# Reading an antibody interface on a YabP/YqfC family sporulation protein

The surface covered by this antibody Fv lay mostly along the β-strands of its target, a YabP/YqfC family sporulation protein from Bacillota. The heavy chain faced a polar area rich in arginine, while the light chain covered a patch of phenylalanines and valines with a glutamate at its edge.

Target sequence: MQNEIRQSILTLENQSRLALTGVERVDSFSDREIRLTVGGKKARIEGSKLKVLSFSEGSGNFTASGNVDSIRFSQTVKGASHLFK

Starting Fv: VH: DVQLQESGPSLVKPSQTLSLTCSVTGDSITSEKWSWIRKFPGNRLEYMGYVDDDGDTEYNPSLKSRISITRDTSKNQYYLDLNSVTTEDTATYYCANVYRYYWGQGTLVTVSA VL: DIVLTQSPATLSVTPGNSVSLSCRASQSVLNFLHWYQQKSHESPRLLIKYASSRASGIPSRFSGSGSGTDFTLSINSVETEDFGMYFCQQGFSGLATFGGGTKLEIK

All structures and changes in binding described here were predicted by computation, not measured. Binder residues carry H: for the heavy chain or L: for the light chain, and unprefixed residues belong to the target. Numbering is sequential along each chain rather than following an antibody scheme. Each variant was built on and compared with the running best, initially the starting Fv.

## The arginine-rich area and the aromatic patch

H:Asp54Thr, when placed in the running best, left predicted binding about where it was. This CDR-H2 aspartate had formed salt bridges with target Arg35 and Arg44, whereas threonine only grazed Arg44. The hydrogen bond from H:Lys33 to Ser28 also disappeared. The salt bridges may have been worth little overall, as is common when charges must give up water to pair. The aspartate stayed.

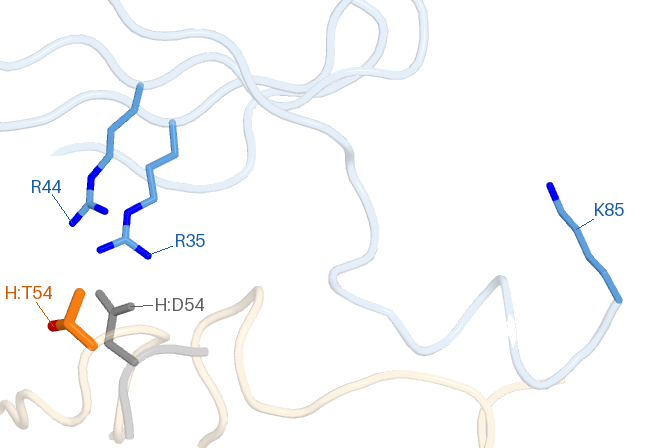
H:Asp54Thr near target Arg35, Arg44 and Lys85, with the old side chain gray, the new one orange and target residues blue. In every panel, a dashed line is a polar contact in that particular model; some don't hold up in repeat predictions, and the text doesn't count them.

The L:Tyr50Lys variant was predicted to bind far less tightly than the running best. The CDR-L2 tyrosine had rested against target Phe55 and Glu57, and with lysine the complex could not be modelled reliably. A positive charge near a glutamate looks attractive, but a flexible chain probably could not replace the ring's broad surface.

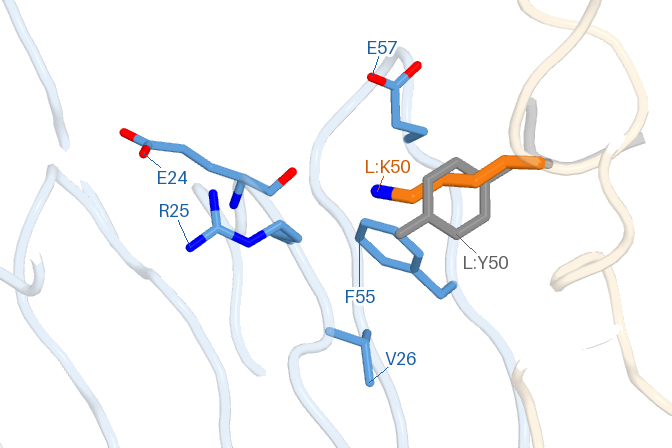
L:Tyr50Lys laid onto the earlier design's pose, beside target residues including Val26, Phe55 and Glu57.

The binder bearing H:Tyr99Pro, L:Leu30Val and L:Phe92Tyr was predicted to engage the target less tightly than the running best. H:Tyr99 in CDR-H3 had lain against Asp27 and Ser28, L:Leu30 in CDR-L1 against Val52 and Leu53, and L:Phe92 in CDR-L3 against Phe29. No dependable structure emerged. Proline may have distorted CDR-H3, but the effects of the three mutations could not be separated.

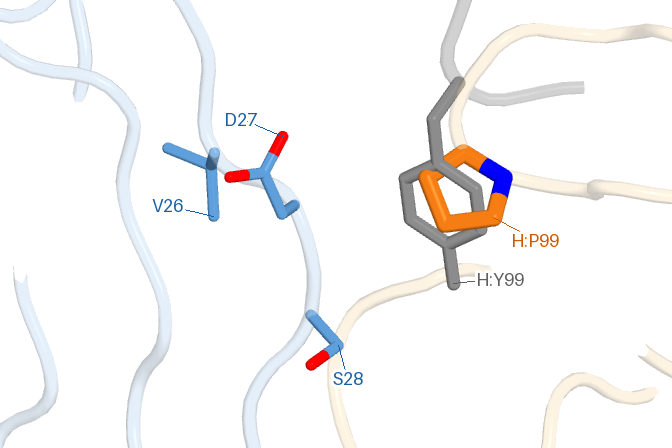
H:Tyr99Pro with target Val26, Asp27 and Ser28.

With H:Asp54Gly and L:Phe92Leu, the binder was expected to stick to the target worse than the running best. The pair removed the carboxylate facing Arg35 and Arg44 and the ring touching Phe29, and the new contacts were uncertain. Since threonine had been tolerated at H:54, lost charge alone seemed an unlikely cause. Glycine's flexibility or leucine's shape may have mattered.

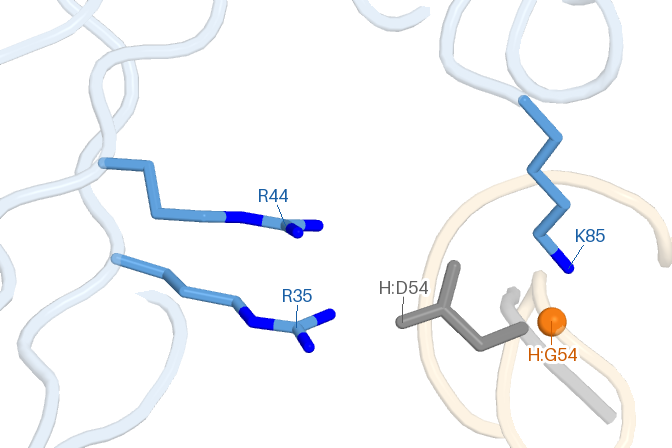
H:Asp54Gly superimposed on the earlier design's pose, near target Arg35, Arg44 and Lys85.

## CDR-H1, CDR-L1 and their neighbors

Introducing H:Lys33Thr and L:Asn31Ile gave looser predicted binding. H:Lys33 in CDR-H1 had touched and hydrogen-bonded to target Ser28, while L:Asn31 in CDR-L1 had hydrogen-bonded to the backbone of Phe55. Threonine has a much shorter reach than lysine, and isoleucine's side chain cannot form hydrogen bonds. Either change could have contributed, and the model was too uncertain to decide.

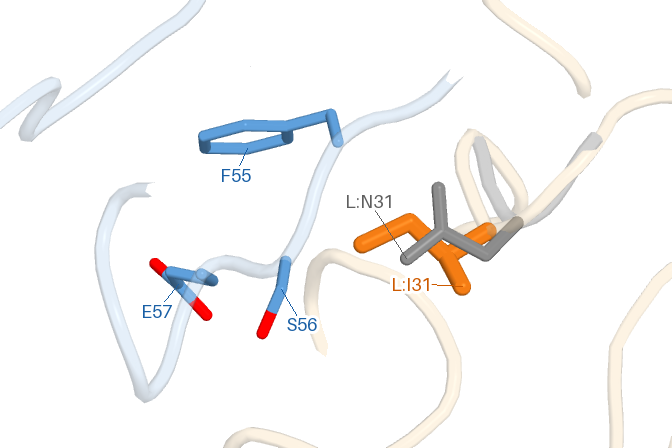
L:Asn31Ile beside target Phe55, Ser56 and Glu57.

H:Thr30Val, L:Asn31Trp and L:Tyr50Leu, when placed in the running best, shifted computed binding very unfavorably. H:Thr30 had made no lasting contact, but the light-chain residues had both met Phe55, through a hydrogen bond and ring packing respectively. No trustworthy pose was found. Bulky tryptophan and the loss of the tyrosine ring may have spoiled the fit there.

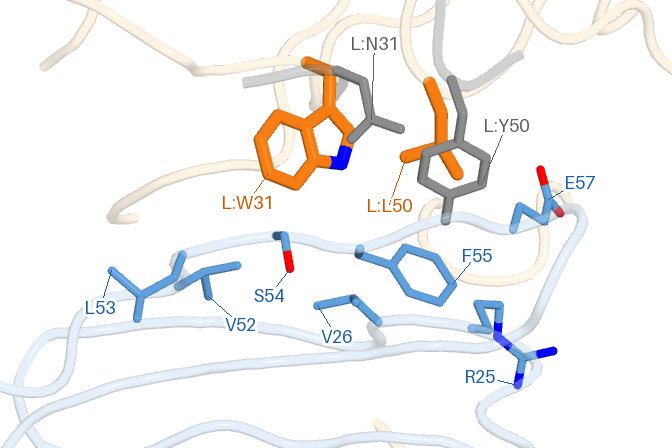
L:Tyr50Leu and L:Asn31Trp with target Arg25, Val26, Val52 through Phe55, and Glu57.

The modelled complex with the L:Phe32Ala variant held together far less tightly than that of the running best. This CDR-L1 phenylalanine had nestled among target Val26, Phe29, Val52 and Phe55. Alanine's methyl group could hardly fill that hydrophobic space, and the binder could no longer be placed with confidence. As a lone mutation, it pointed to the ring as an anchor.

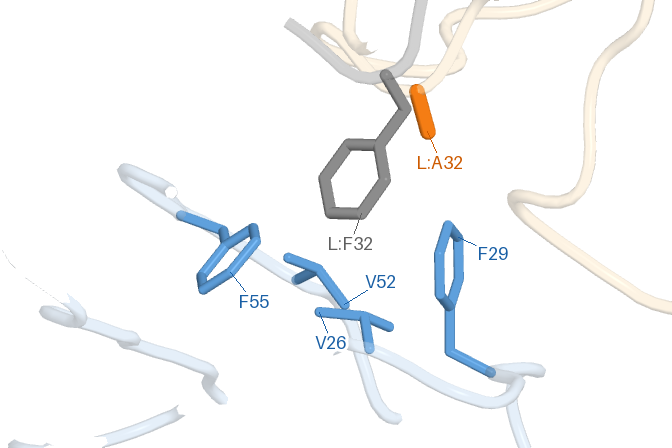
L:Phe32Ala among target Val26, Phe29, Val52 and Phe55.

The binder bearing H:Tyr99Arg, L:Asn31Arg and L:Ser53Lys was computed to engage the target far less tightly than the running best. The original residues had supplied packing against Asp27 and Ser28, a hydrogen bond to the Phe55 backbone and, from CDR-L2, a hydrogen bond to Glu57. What replaced these contacts was unclear. Long, positive side chains may have crowded the interface or been repelled by the target's arginines.

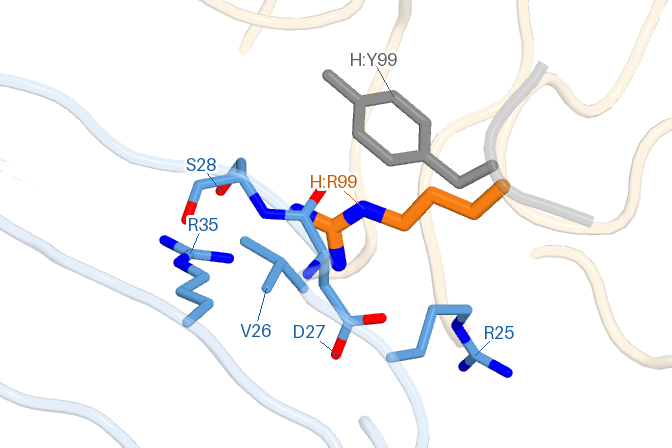
H:Tyr99Arg laid onto the earlier design's pose, with target Arg25 through Ser28 and Arg35.

## Along the strand from Arg25 to Phe29

The binder bearing H:Ser31Asp and L:Phe92Pro was predicted to stick to the target better than the running best. H:Ser31 had lacked a stable contact, whereas aspartate reached Val77 in a target helix. L:Phe92 had touched only Phe29, but proline lay along Val26, Asp27, Ser28 and Phe29, and its backbone hydrogen-bonded to that of Phe29.

Elsewhere, L:Tyr50 gained a hydrogen bond to the Val26 backbone and L:Ser93 met Phe29, while H:Tyr99 lost touch with Ser28. Proline may have held CDR-L3 in a shape suited to the strand, although neither mutation was tested alone. Both were carried forward.

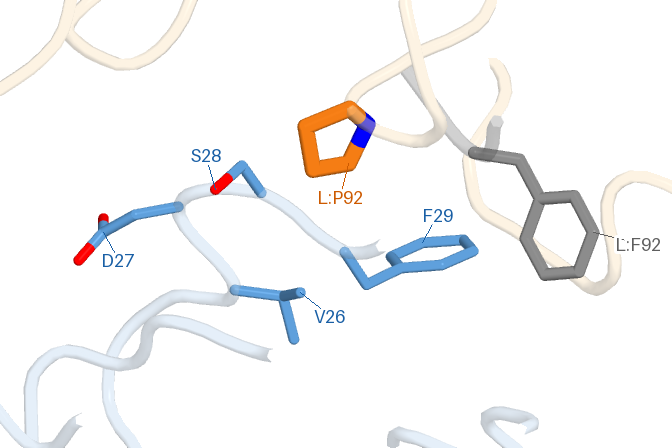
L:Phe92Pro along target Val26 through Phe29, with the old binder laid onto the new pose.

Introducing H:Asp53Tyr and L:Gly94Gln left predicted binding roughly steady. In the running best, H:Asp53 formed salt bridges with Arg35 and Arg44, and L:Gly94 shared a backbone hydrogen bond with Phe29. Tyrosine instead leaned on Arg35, and glutamine found no consistent partner. H:Lys33 lost its hydrogen bond to Ser28, but H:Glu32 no longer sat near the similarly charged target Asp27. New packing and reduced repulsion may have offset the losses. Neither mutation was kept.

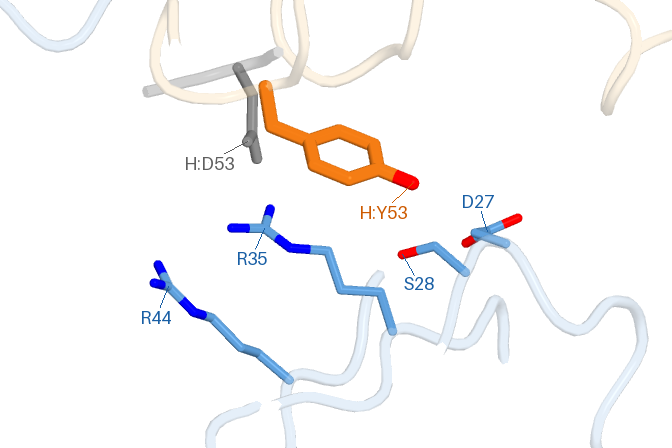
H:Asp53Tyr with target Asp27, Ser28, Arg35 and Arg44.

H:Lys33Phe, when placed in the running best, left computed binding essentially unchanged. Phenylalanine gave up lysine's hydrogen bond to Ser28 but still touched that residue and also reached Arg35. The close approach of H:Glu32 to target Asp27 again vanished. Aromatic rings can lie favorably against arginine, so this looked like an even trade. The running best did not change.

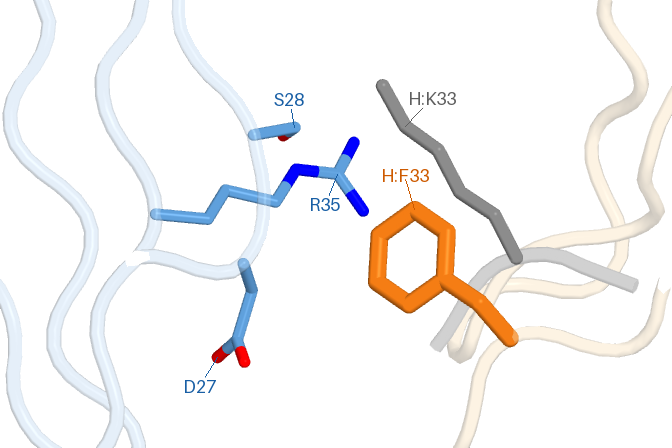
H:Lys33Phe beside target Asp27, Ser28 and Arg35.

The variant combining H:Ser28Glu, H:Glu32Leu and L:Tyr50Arg was predicted to bind far less tightly than the running best. H:Ser28 had only brushed Val77, while H:Glu32 had formed salt bridges with Arg25 and Lys42 despite lying near target Asp27. L:Tyr50 had contacted Phe55 and Glu57 and hydrogen-bonded to the Val26 backbone. The new arrangement could not be established. Losing the tyrosine fitted the earlier results at L:50, though the heavy-chain mutations may also have hurt.

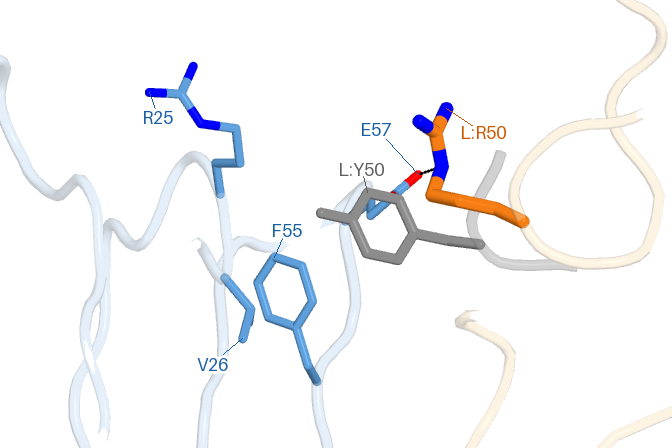
L:Tyr50Arg with target Arg25, Val26, Phe55 and Glu57.

The binder bearing L:Ser93Lys was expected to engage the target about as tightly as the running best. Both residues at this CDR-L3 position rested against Phe29, and the new charge found no salt-bridge partner, which may explain the lack of effect. H:Lys33 also lost its packing against Ser28. The variant was not adopted.

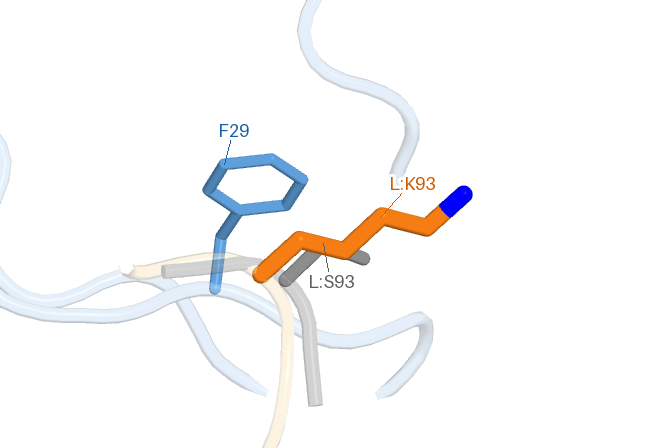
L:Ser93Lys next to target Phe29.

With H:Lys33Phe, L:Leu30Val and L:Ser93Lys, the binder was predicted to stick to the target better than the running best. H:Phe33 exchanged lysine's hydrogen bond for packing across Asp27, Ser28 and Arg35. Where leucine had pressed on Val52, L:Val30 only skimmed Val52, Leu53 and Ser54. L:Lys93 maintained the contact with Phe29.

Further changes appeared in CDR-H1: H:Asp27 gained a salt bridge with target Lys78, H:Thr30 met Val77, and the H:Asp31 backbone hydrogen-bonded to Lys42. H:Glu32 lost both its proximity to target Asp27 and its salt bridge with Lys42, and H:Asp53 lost its bridge with Arg44. Two of these mutations had been neutral singly and the valine was never tested alone, so the gain may have depended on the combination. All three were carried forward.

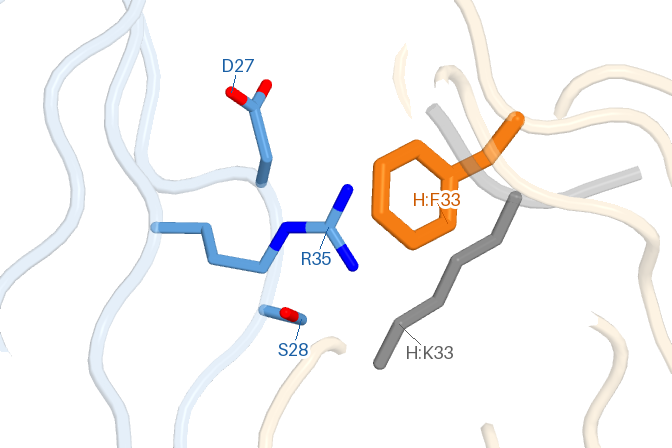
H:Lys33Phe in the triple variant, with target Asp27, Ser28 and Arg35.

Introducing H:Tyr99Ile gave tighter predicted binding. By this stage the CDR-H3 tyrosine made only glancing contact with target Arg25 and Asp27, whereas isoleucine settled against both. H:Glu32 gained a salt bridge with Lys78, and H:Asp53 no longer lay close to the negative charge of target Asp27. A compact, branched side chain apparently fitted here better than the long ring, and the mutation was kept.

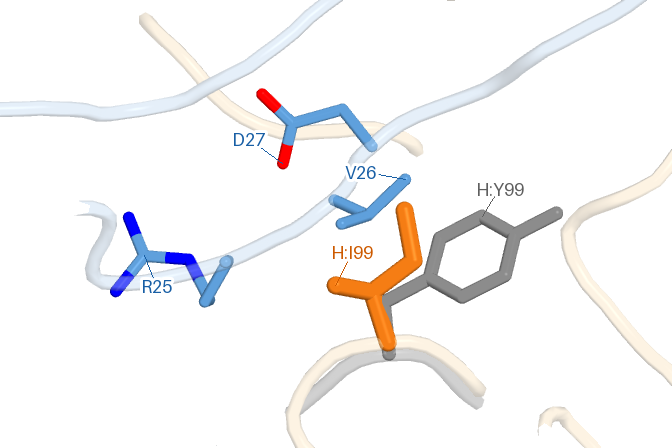
H:Tyr99Ile beside target Arg25, Val26 and Asp27.

## The interface as a whole

The best design overall carried H:Ser31Asp, H:Lys33Phe, H:Tyr99Ile, L:Leu30Val, L:Phe92Pro and L:Ser93Lys. It was predicted to bind far better than the starting Fv, with a confidently modelled interface.

Final Fv: VH: DVQLQESGPSLVKPSQTLSLTCSVTGDSITDEFWSWIRKFPGNRLEYMGYVDDDGDTEYNPSLKSRISITRDTSKNQYYLDLNSVTTEDTATYYCANVIRYYWGQGTLVTVSA VL: DIVLTQSPATLSVTPGNSVSLSCRASQSVVNFLHWYQQKSHESPRLLIKYASSRASGIPSRFSGSGSGTDFTLSINSVETEDFGMYFCQQGPKGLATFGGGTKLEIK

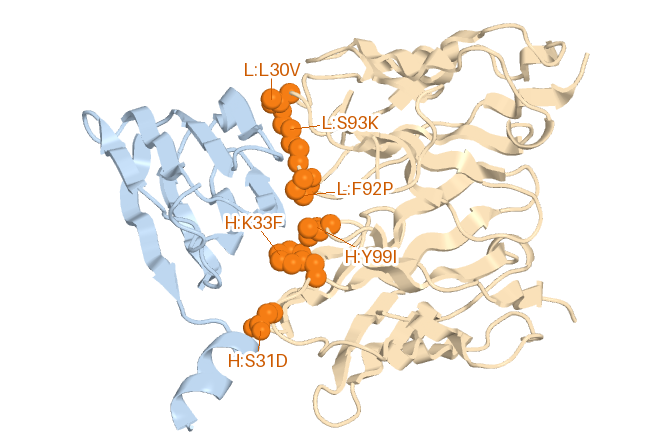
The whole final complex, with the target pale blue, the binder pale orange and side chains that differ from the start as orange spheres.

On the light chain, the predictions favored aromatic rings at L:32 and L:50 against the hydrophobic patch around target Phe55. Every variant lacking either fared far worse. They also favored keeping the hydrogen-bonding L:Asn31, although it was only ever replaced alongside other mutations. In CDR-L3, the preferred designs used L:Pro92 and L:Gly94 to pair with the Phe29 backbone.

On the heavy chain, the predictions favored compact, hydrophobic isoleucine at H:99 and, in combination, phenylalanine at H:33. Acidic CDR-H1 residues met the helix at Val77 and Lys78, while CDR-H2 aspartates faced Arg35, Lys42 and Arg44, though some of those salt bridges appeared replaceable. The changes to avoid were removing the rings at L:32 or L:50 and, more tentatively, placing proline or arginine at H:99 or adding several positive charges at once against this arginine-rich surface.